Side-chain preferences of an antibody Fv against a putative Algoriphagus endonuclease

The surface covered by this antibody Fv, on a putative endonuclease from Algoriphagus, was a largely hydrophobic patch of strands, bordered by helices and loops that carried several acidic side chains. All structures and binding effects described here came from computation, with no experimental measurement.

Target sequence: MAALYVLFSEKLNKYYVGACTNLERRLYEHDIGHSKFTSTGIPWILVYQETFDDLQAAKRRESQIKKMKSRKYIEVLISSVQ

Starting Fv: VH: QVQLQESGPGLVKPSQTLSLTCSFSGFDTSDKIFAIGWIRQPSGKGLEWLAHINSKGNTNYNPSLKSRLTISKDTSKNQVSLKITSVTAADTAVYFCAHLTLLINRFDYWGQGTLVTVSS VL: DIQMTQSTSSLSASVGDRVTITCRASQSIGYALNWYQQKPGKAVKLLIYYAKYLYSGVPSRFSGSGSGTDYTLTISSLQQEDFATYFCQQALNYPLTFGQGTKLEIK

Folding the sequences together gives this model.
């Protein structure tokens, strides 16, 4: 099991897109500042996720989303499940 | 400086439409990630989220009440309104409006509430 | 729908006590848990968001903890102004839902 996930930092007004095999552990790592890219924007809040069978699938989805380079696209994804 | 104030009729008769207005100020109303929402509390009971509307007019409703609820905004007046049709005594409650940070579903600021009683 | 349960509806404590209020979700909510304070005739106040983060202007005697389905709000040294009802709220899924509340009475 793997996940594509999106975090939001209210402090920075920014999204972070990631993929992992253990979402609970990864959320904890972001929360305590053990991730280089997210340490300045704590707290990072989980606002979107997709579940996949393996990490490769989750990373393909992560790459697809990052290639859009679009905050609006991310916001559409988030609103589709809220 | 953030302020929210509810305005409502106080007393409404059964089967009528309850109309509420939230007037607000002190935050950036153009930001897409905030919403104004309504929460109610019957006497001695818990809180129930009803609906919210964002700066673009996108709405979300509590599905248990959706057929009777309409939320709308008047951007020129910084007002959000809620209507509840076909009211009964079960709709007697204190009604709060609140600022919601939409992406994280956090009710940051609340009004003081207004009591609405449904009674013959 | 995600049900939020506060098993204690009312509790009494003295000024200076450490008070813990609990909240349980019917399913895992991944830290998406907020705490609010309600006093009669006053606006509801946000205390804690995302399980443990203190909202701006909230006294440091308030703290939150928990994960998965079980969450707590702690007041480390109870003050007279802390007489209020406390609600938890899950922020993960619609409909957004609240616990029934825990009324804290000061002896």
């Amino acid at each position: 099991m793997a996940a594509l996930y999106v975090l939001f930092s209210e402090k920075l007004n920014k999204y972070y897109v990631g993929a992992c095999t253990n979402l609970e552990r990864r959320l904890y790592e972001h929360d305590i500042g053990h991730s280089k890219f997210t340490s300045t924007g704590i707290p990072w809040i989980l606002v979107y996720q997709e579940t996949f069978d393996d990490l490769q699938a989750a990373k393909r989805r992560e790459s697809q989303i990052k290639k859009m380079k679009s905050r609006k696209y991310i916001e559409v994804l988030i609103s589709s499940v809220q | 400086q953030v302020q929210l104030q509810e305005s409502g009729p106080g007393l409404v008769k059964p089967s009528q439409t309850l109309s509420l207005t939230c007037s607000f100020s002190g935050f950036d109303t153009s930001d897409k990630i905030f919403a104004i929402g309504w929460i109610r509390q019957p006497s001695g009971k818990g809180l129930e989220w009803l609906a919210h509307i964002n700066s673009k007019g996108n709405t979300n409703y509590n599905p248990s009440l959706k057929s009777r609820l309409t939320i709308s905004k008047d951007t020129s007046k910084n007002q959000v309104s809620l209507k509840i049709t076909s009211v009964t005594a079960a709709d007697t409650a204190v009604y709060f409006c609140a600022h919601l940070t939409l992406l994280i579903n956090r009710f940051d600021y609340w009004g003081q509430g207004t009591l609405v009683t449904v009674s013959s | 729908d995600i049900q939020m349960t506060q098993s204690t509806s009312s509790l009494s404590a003295s000024v200076g006590d450490r008070v813990t209020i609990t909240c349980r979700a019917s399913q895992s909510i991944g830290y998406a848990l907020n705490w609010y304070q309600q006093k009669p005739g006053k606006a509801v106040k946000l205390l804690i968001y995302y399980a443990k983060y203190l909202y701006s202007g909230v006294p440091s005697r308030f703290s939150g903890s928990g994960s998965g389905t079980d969450y707590t709000l702690t007041i480390s040294s109870l003050q007279q102004e802390d007489f209020a009802t406390y609600f938890c709220q899950q922020a993960l899924n619609y409909p957004l839902t609240f616990g029934q509340g825990t009324k804290l009475e000061i002896k």

Binder residues carry H: for the heavy chain or L: for the light chain, and target residues have no prefix. Numbering runs sequentially along each chain and follows no antibody scheme. Each trial was made from, and compared with, the best design up to that point, called the parent sequence.

At the start, H:L103 in CDR-H3 lay against F8, Y15 and I78, H:I104 touched I45, and H:R106 formed a salt bridge with E10. Light-chain CDR-L2 covered D31 and the stretch from I42 to L46, while L:Y94 in CDR-L3 rested on the terminal Q82.

In trial 1, H:I104→L + L:Y53→H, computed binding went down. In the parent sequence, H:I104 had touched I45, and L:Y53 had hydrogen-bonded to D31 while lying against I42 and P43. The variant could not be placed reliably on the target, so its contacts offered no explanation, and neither substitution could be singled out.

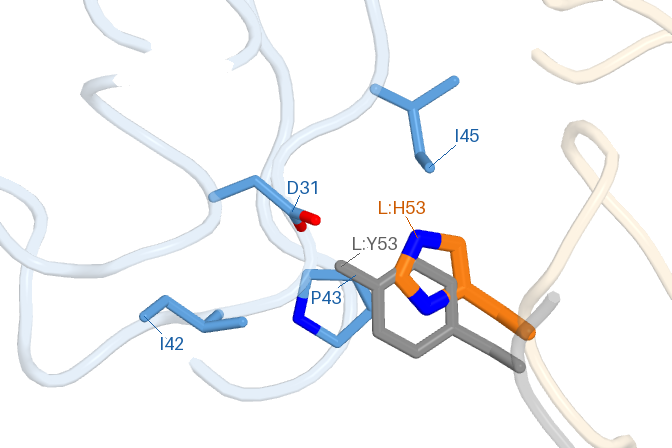
L:Y53→H near D31, I42, P43 and I45, with the old side chain in gray, the new one in orange and target residues in blue. Throughout, dashed lines are the polar contacts of just the one model drawn; the text counts only contacts that most of the models share.

Trial 2 made H:I33→F + L:Y94→F, and computed binding went up. In CDR-H1, isoleucine had only grazed F8 and Y15, whereas phenylalanine packed against F8, and H:L103 gained contact with V47. L:F94 rested on Q82 as the tyrosine had. Fuller hydrophobic packing around F8 was a plausible cause, although the substitutions were not tested separately. Both were carried forward.

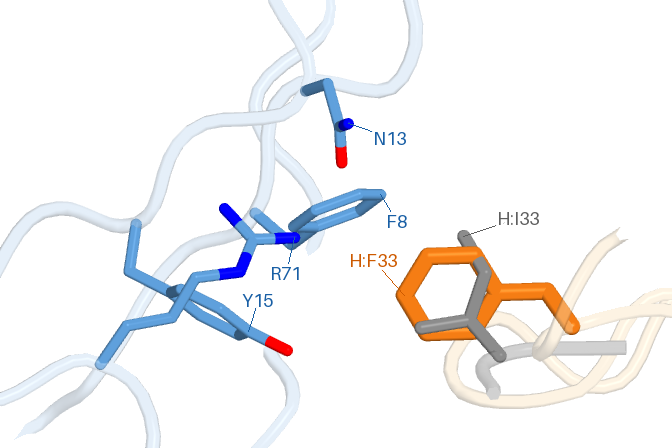
H:I33→F beside target residues F8, N13, Y15 and R71.

With L:G30→I + L:A32→Q in trial 3, computed binding rose. In CDR-L1, glycine had offered almost no contact, while isoleucine reached L23, E24 and L27 on a target helix. Glutamine hydrogen-bonded to the backbone of L46, where alanine had made no lasting contact, and neighbouring L:Y31 settled against E24. Either longer side chain may have helped by spanning a gap to the target, and both joined the parent sequence.

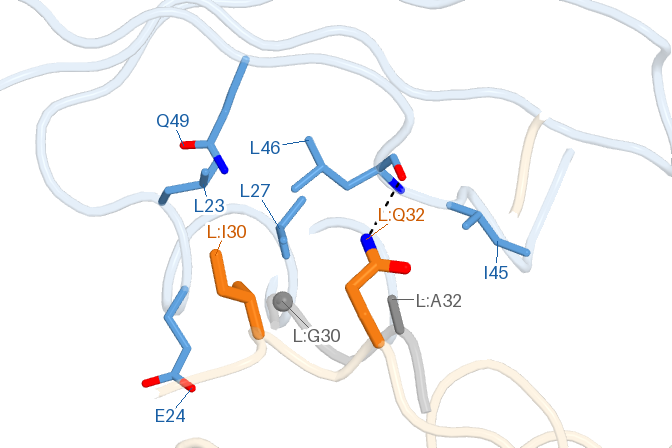
L:G30→I + L:A32→Q with L23, E24, L27 and L46 of the target.

Trial 4, L:Y50→L + L:Y53→H, sent computed binding sharply down. L:L50 still met I45 and added P43, while L:H53 kept the hydrogen bond to D31 and the contact with P43 but lost I42. Further away, H:F33 shifted from E75, I78 and Q82 to F8, and H:K32 came close to the similarly charged R71. The local changes looked modest for such a loss, which suggested a wider disturbance of the fit. The parent sequence was retained.

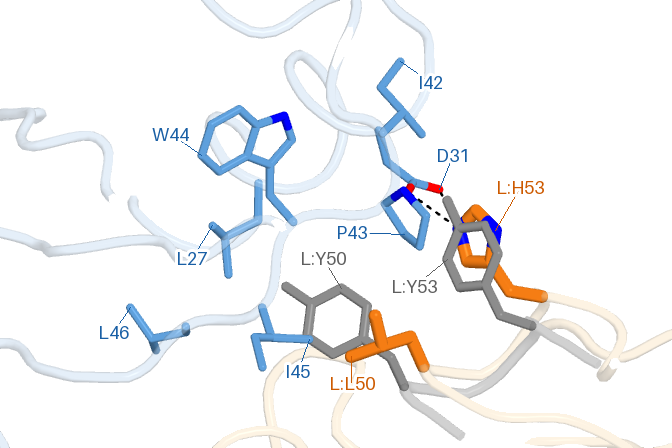
L:Y50→L + L:Y53→H beside D31, I42, P43, I45 and L46.

For H:T101→N + L:Y53→L in trial 5, computed binding went up. Neither residue at H:101 held a steady contact. Leucine at L:53 gave up D31 and I42 and lay against P43 and I45, a nonpolar pair suited to an aliphatic side chain. Hydrogen bonds appeared from L:S28 to E24 and from L:Y49 to E10, and L:I30 exchanged L27 for L46, although H:F33 lost Q82 and H:L103 lost Y15. The hydrogen bond from L:53 to D31 thus seemed dispensable. Both substitutions were kept.

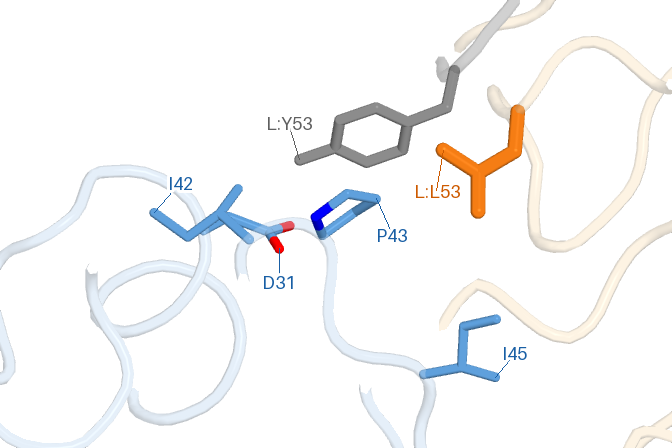
L:Y53→L among target residues D31, I42, P43 and I45.

Trial 6 introduced H:L103→I + L:Y49→L, and computed binding fell steeply. H:L103 had packed against F8, V47 and I78, but isoleucine only brushed V47 and Q82. At framework position L:49, leucine lost the tyrosine's hydrogen bond to E10 and its packing on E10 and I45. Both replacements were hydrophobic, so shape and reach probably mattered as well. Neither was adopted.

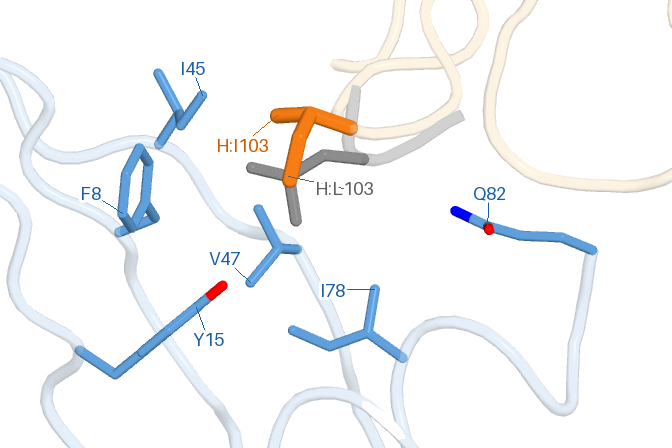
H:L103→I with F8, Y15, V47, I78 and Q82 of the target.

After L:I30→R + L:Y31→V in trial 7, computed binding dropped far below that of the parent sequence. Arginine only skimmed the surface where isoleucine had packed on L46, and valine lost the tyrosine's contact with L27. The hydrogen bonds from L:S28 to E24 and from L:Q32 to L46 also disappeared, suggesting that CDR-L1 had loosened as a whole. The pair was discarded.

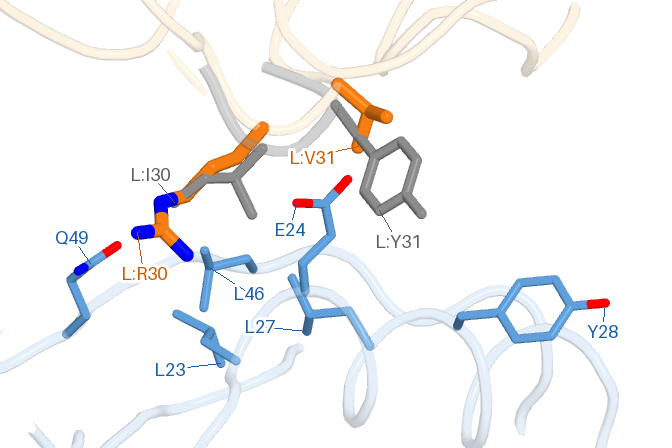
L:I30→R + L:Y31→V near L23, E24, L27, L46 and Q49.

In trial 8, H:L103→T + L:K52→N, computed binding went down by a wide margin. The smaller, more polar threonine kept F8 but lost V47 and I78, and asparagine at L:52 could not replace the lysine's salt bridge with D31. New contacts between H:N60 and Q82 evidently did not compensate. Hydrophobic packing and a charge pair were lost together, leaving their shares unknown.

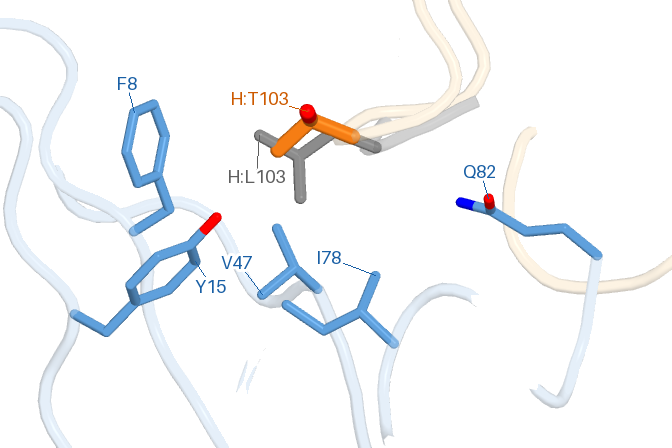
H:L103→T facing F8, Y15, V47, I78 and Q82.

Trial 9 combined H:L103→I + L:Y49→F and lowered computed binding greatly. Isoleucine held F8 and V47 this time but missed I78. Phenylalanine preserved the packing on I45, yet without a hydroxyl it could not hydrogen-bond to E10. H:K32 also lost its salt bridge with E75, while H:F33 gained S79 and Q82. Even these conservative substitutions were poorly tolerated together, possibly because each removed a specific contact.

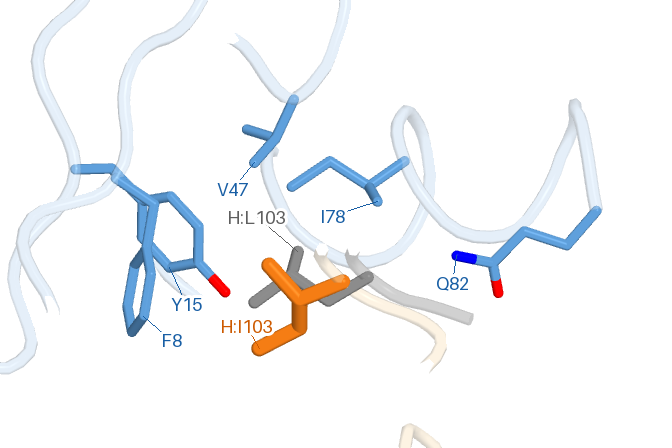
H:L103→I amid target residues F8, Y15, V47, I78 and Q82.

With H:N60→Y + L:Y50→D in trial 10, computed binding went down heavily. H:N60 in CDR-H2 had scarcely reached Q82, whereas L:Y50 had packed on I45 and L46 and hydrogen-bonded to the L46 backbone. No dependable model of the complex emerged. A carboxylate against that nonpolar strand would be expected to be costly, but the bulkier residue at H:60 could also have contributed.

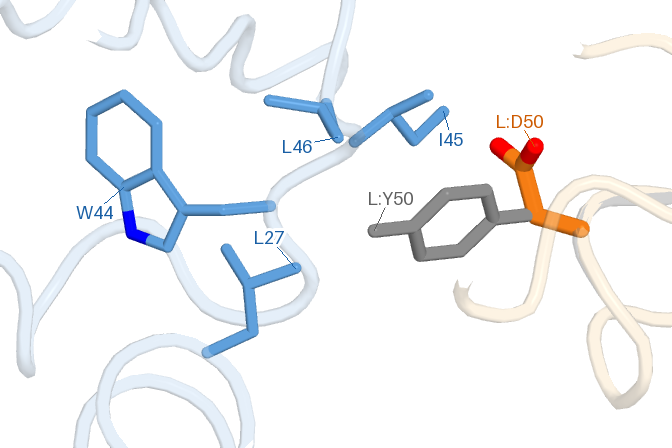
L:Y50→D, with the variant laid onto the pose of the parent sequence, near L27, W44, I45 and L46.

Trial 11, H:L103→G + H:I104→V, produced a large fall in computed binding. Glycine left only faint contact with V47 and I78 and none with F8. Valine at H:104 grazed I45 and V47, much as isoleucine did in the parent sequence, and L:I30 lost L46. Emptying the space that leucine had filled seemed the likelier cause, though it was not isolated.

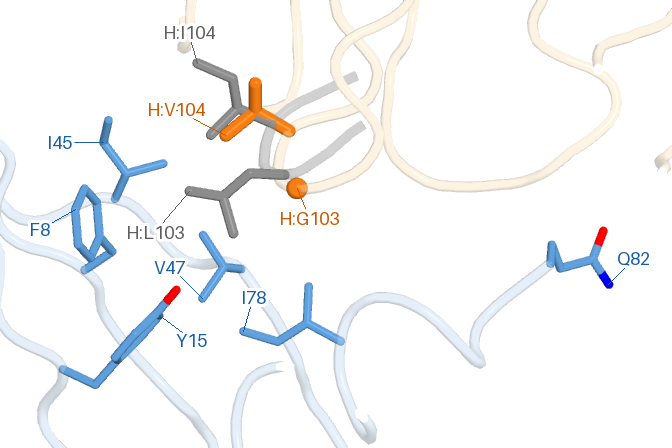
H:L103→G + H:I104→V with F8, I45, V47 and I78 of the target.

For H:L102→S + L:Y50→M in trial 12, computed binding went down. Serine kept the backbone hydrogen bond to Q82 but lost the leucine's packing there. Methionine stayed on I45 without reproducing the tyrosine's packing or hydrogen bond at L46, and L:S28 let go of E24. Each replacement appeared to do only part of its predecessor's job.

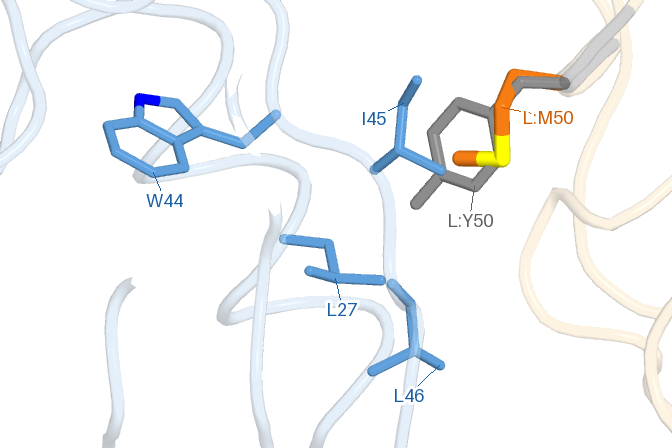
L:Y50→M beside L27, W44, I45 and L46.

Trial 13 made H:L102→G + L:F94→Y, and computed binding declined. Glycine lost both the packing and the backbone hydrogen bond at Q82. The restored tyrosine at L:94 still lay against Q82 and added a hydrogen bond to it. That gain apparently did not offset the missing leucine, perhaps partly because glycine made CDR-H3 more flexible. The parent sequence stayed unchanged.

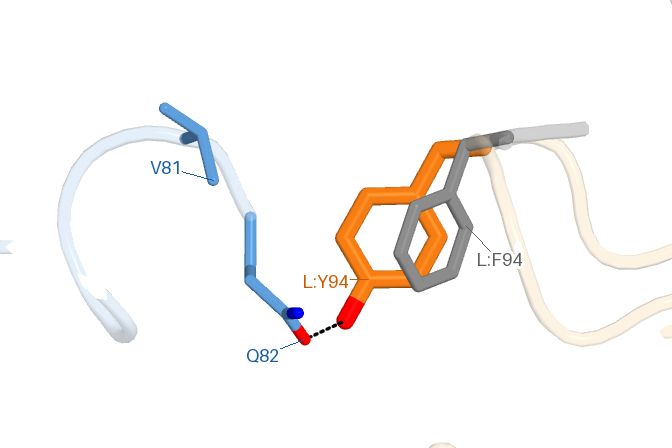
L:F94→Y next to target residues V81 and Q82.

In trial 14, L:Y49→N + L:K52→R, computed binding dropped sharply. The short asparagine lost E10 and hardly reached I45, while arginine maintained the salt bridge with D31. Since the charge pair survived, the contacts pointed toward the loss of the tyrosine, although a cost from arginine could not be excluded.

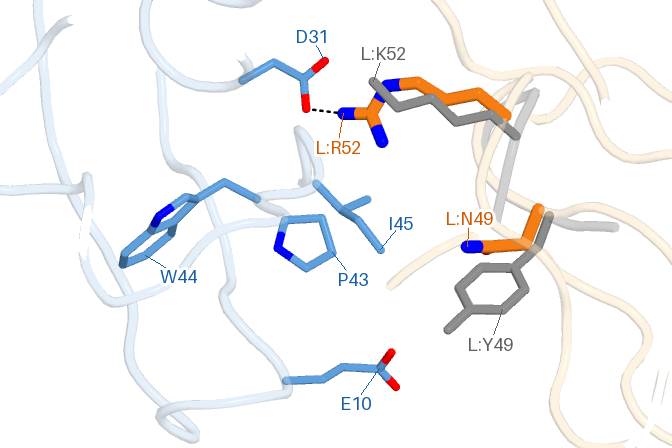
L:Y49→N + L:K52→R near E10, D31, P43, W44 and I45.

With H:L103→M + L:Y49→R in trial 15, computed binding went far down. Methionine packed on F8, Y15 and V47 but left I78. Arginine formed a salt bridge with E10 while giving up the tyrosine's packing on E10 and I45. An exposed charge pair often yields little because it competes with water, which may explain why it did not rescue this variant.

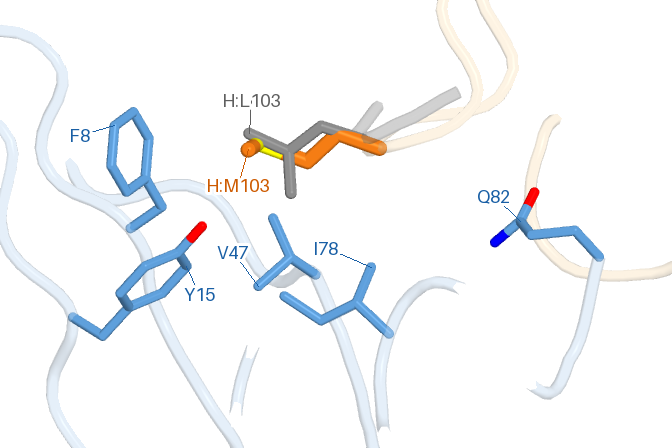
H:L103→M among F8, Y15, V47, I78 and Q82.

Trial 16 paired H:L102→F + H:L103→V, and computed binding fell a long way. Phenylalanine lay against S79 and Q82, but the backbone hydrogen bond to Q82 was gone. The shorter valine kept V47 and I78 and lost F8. L:I30 and L:Q32 also parted from L46, so the change in CDR-H3 may have altered how the light chain sat.

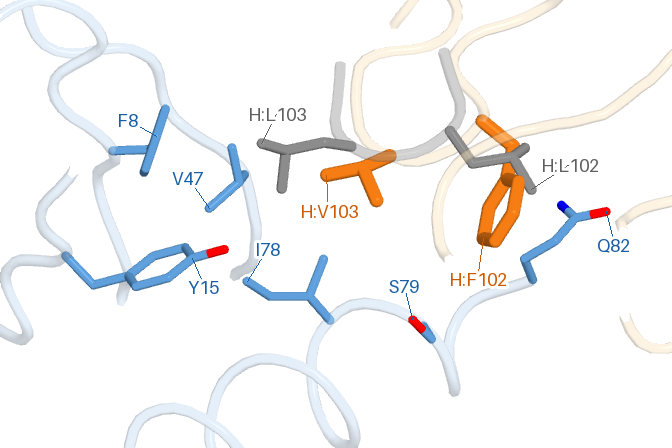
H:L102→F + H:L103→V with F8, V47, I78, S79 and Q82 of the target.

After H:K32→Q + H:F33→R in trial 17, computed binding went down. Glutamine lost the lysine's salt bridge and packing with E75. Arginine gave up the phenylalanine's contacts with E75 and I78 and sat near R71. The positive charge had in effect moved from an acidic partner to a basic neighbour, which probably added repulsion to the lost packing. Neither substitution was kept.

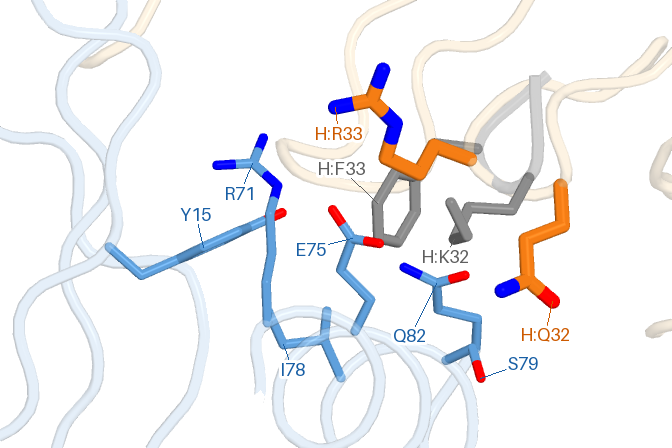
H:K32→Q + H:F33→R beside Y15, R71, E75 and I78.

The best design overall was the one from trial 5, carrying H:I33→F + H:T101→N + L:G30→I + L:A32→Q + L:Y53→L + L:Y94→F. Its computed binding was far above that of the start, and its interface was predicted with confidence.

Final Fv: VH: QVQLQESGPGLVKPSQTLSLTCSFSGFDTSDKFFAIGWIRQPSGKGLEWLAHINSKGNTNYNPSLKSRLTISKDTSKNQVSLKITSVTAADTAVYFCAHLNLLINRFDYWGQGTLVTVSS VL: DIQMTQSTSSLSASVGDRVTITCRASQSIIYQLNWYQQKPGKAVKLLIYYAKLLYSGVPSRFSGSGSGTDYTLTISSLQQEDFATYFCQQALNFPLTFGQGTKLEIK

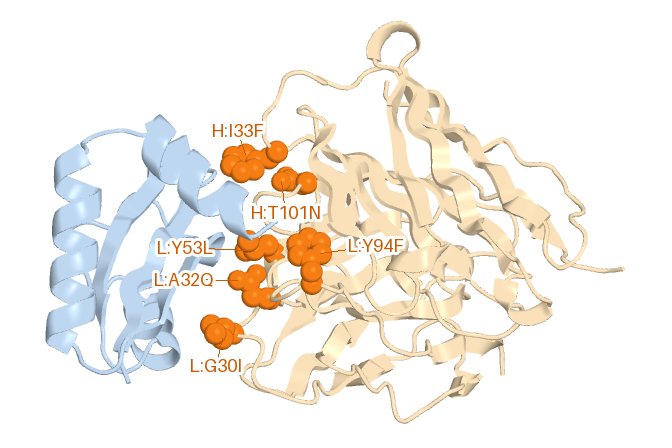
The whole final complex, with the target in pale blue, the binder in pale orange and the side chains that differ from the start as orange spheres.

Because substitutions came in pairs, the preferences at single positions remained inferences. On the heavy chain, the predictions favored leucine at H:103, the only residue tried there that packed on F8, V47 and I78 together. Around it they favored leucine at H:102 against Q82, an aromatic ring at H:33 by E75 and I78, and a positive charge at H:32 for E75.

On the light chain, they favored tyrosines at L:49 and L:50, which covered I45 while hydrogen-bonding to E10 and the L46 backbone, respectively. Nonpolar side chains suited L:30 against L46 and L:53 against P43 and I45. The preferred interface also had aromatic rings at L:31 on L27 and L:94 on Q82, glutamine at L:32 reaching the L46 backbone, and lysine at L:52 opposite D31.

The predictions disfavored variants that shortened or reshaped H:L103, replaced either of those tyrosines, put a charge at L:30 or L:50, or brought a positive side chain near R71. An added hydrogen bond or salt bridge did not rescue computed binding in variants that gave up the packing of H:L102, H:L103 or L:Y49.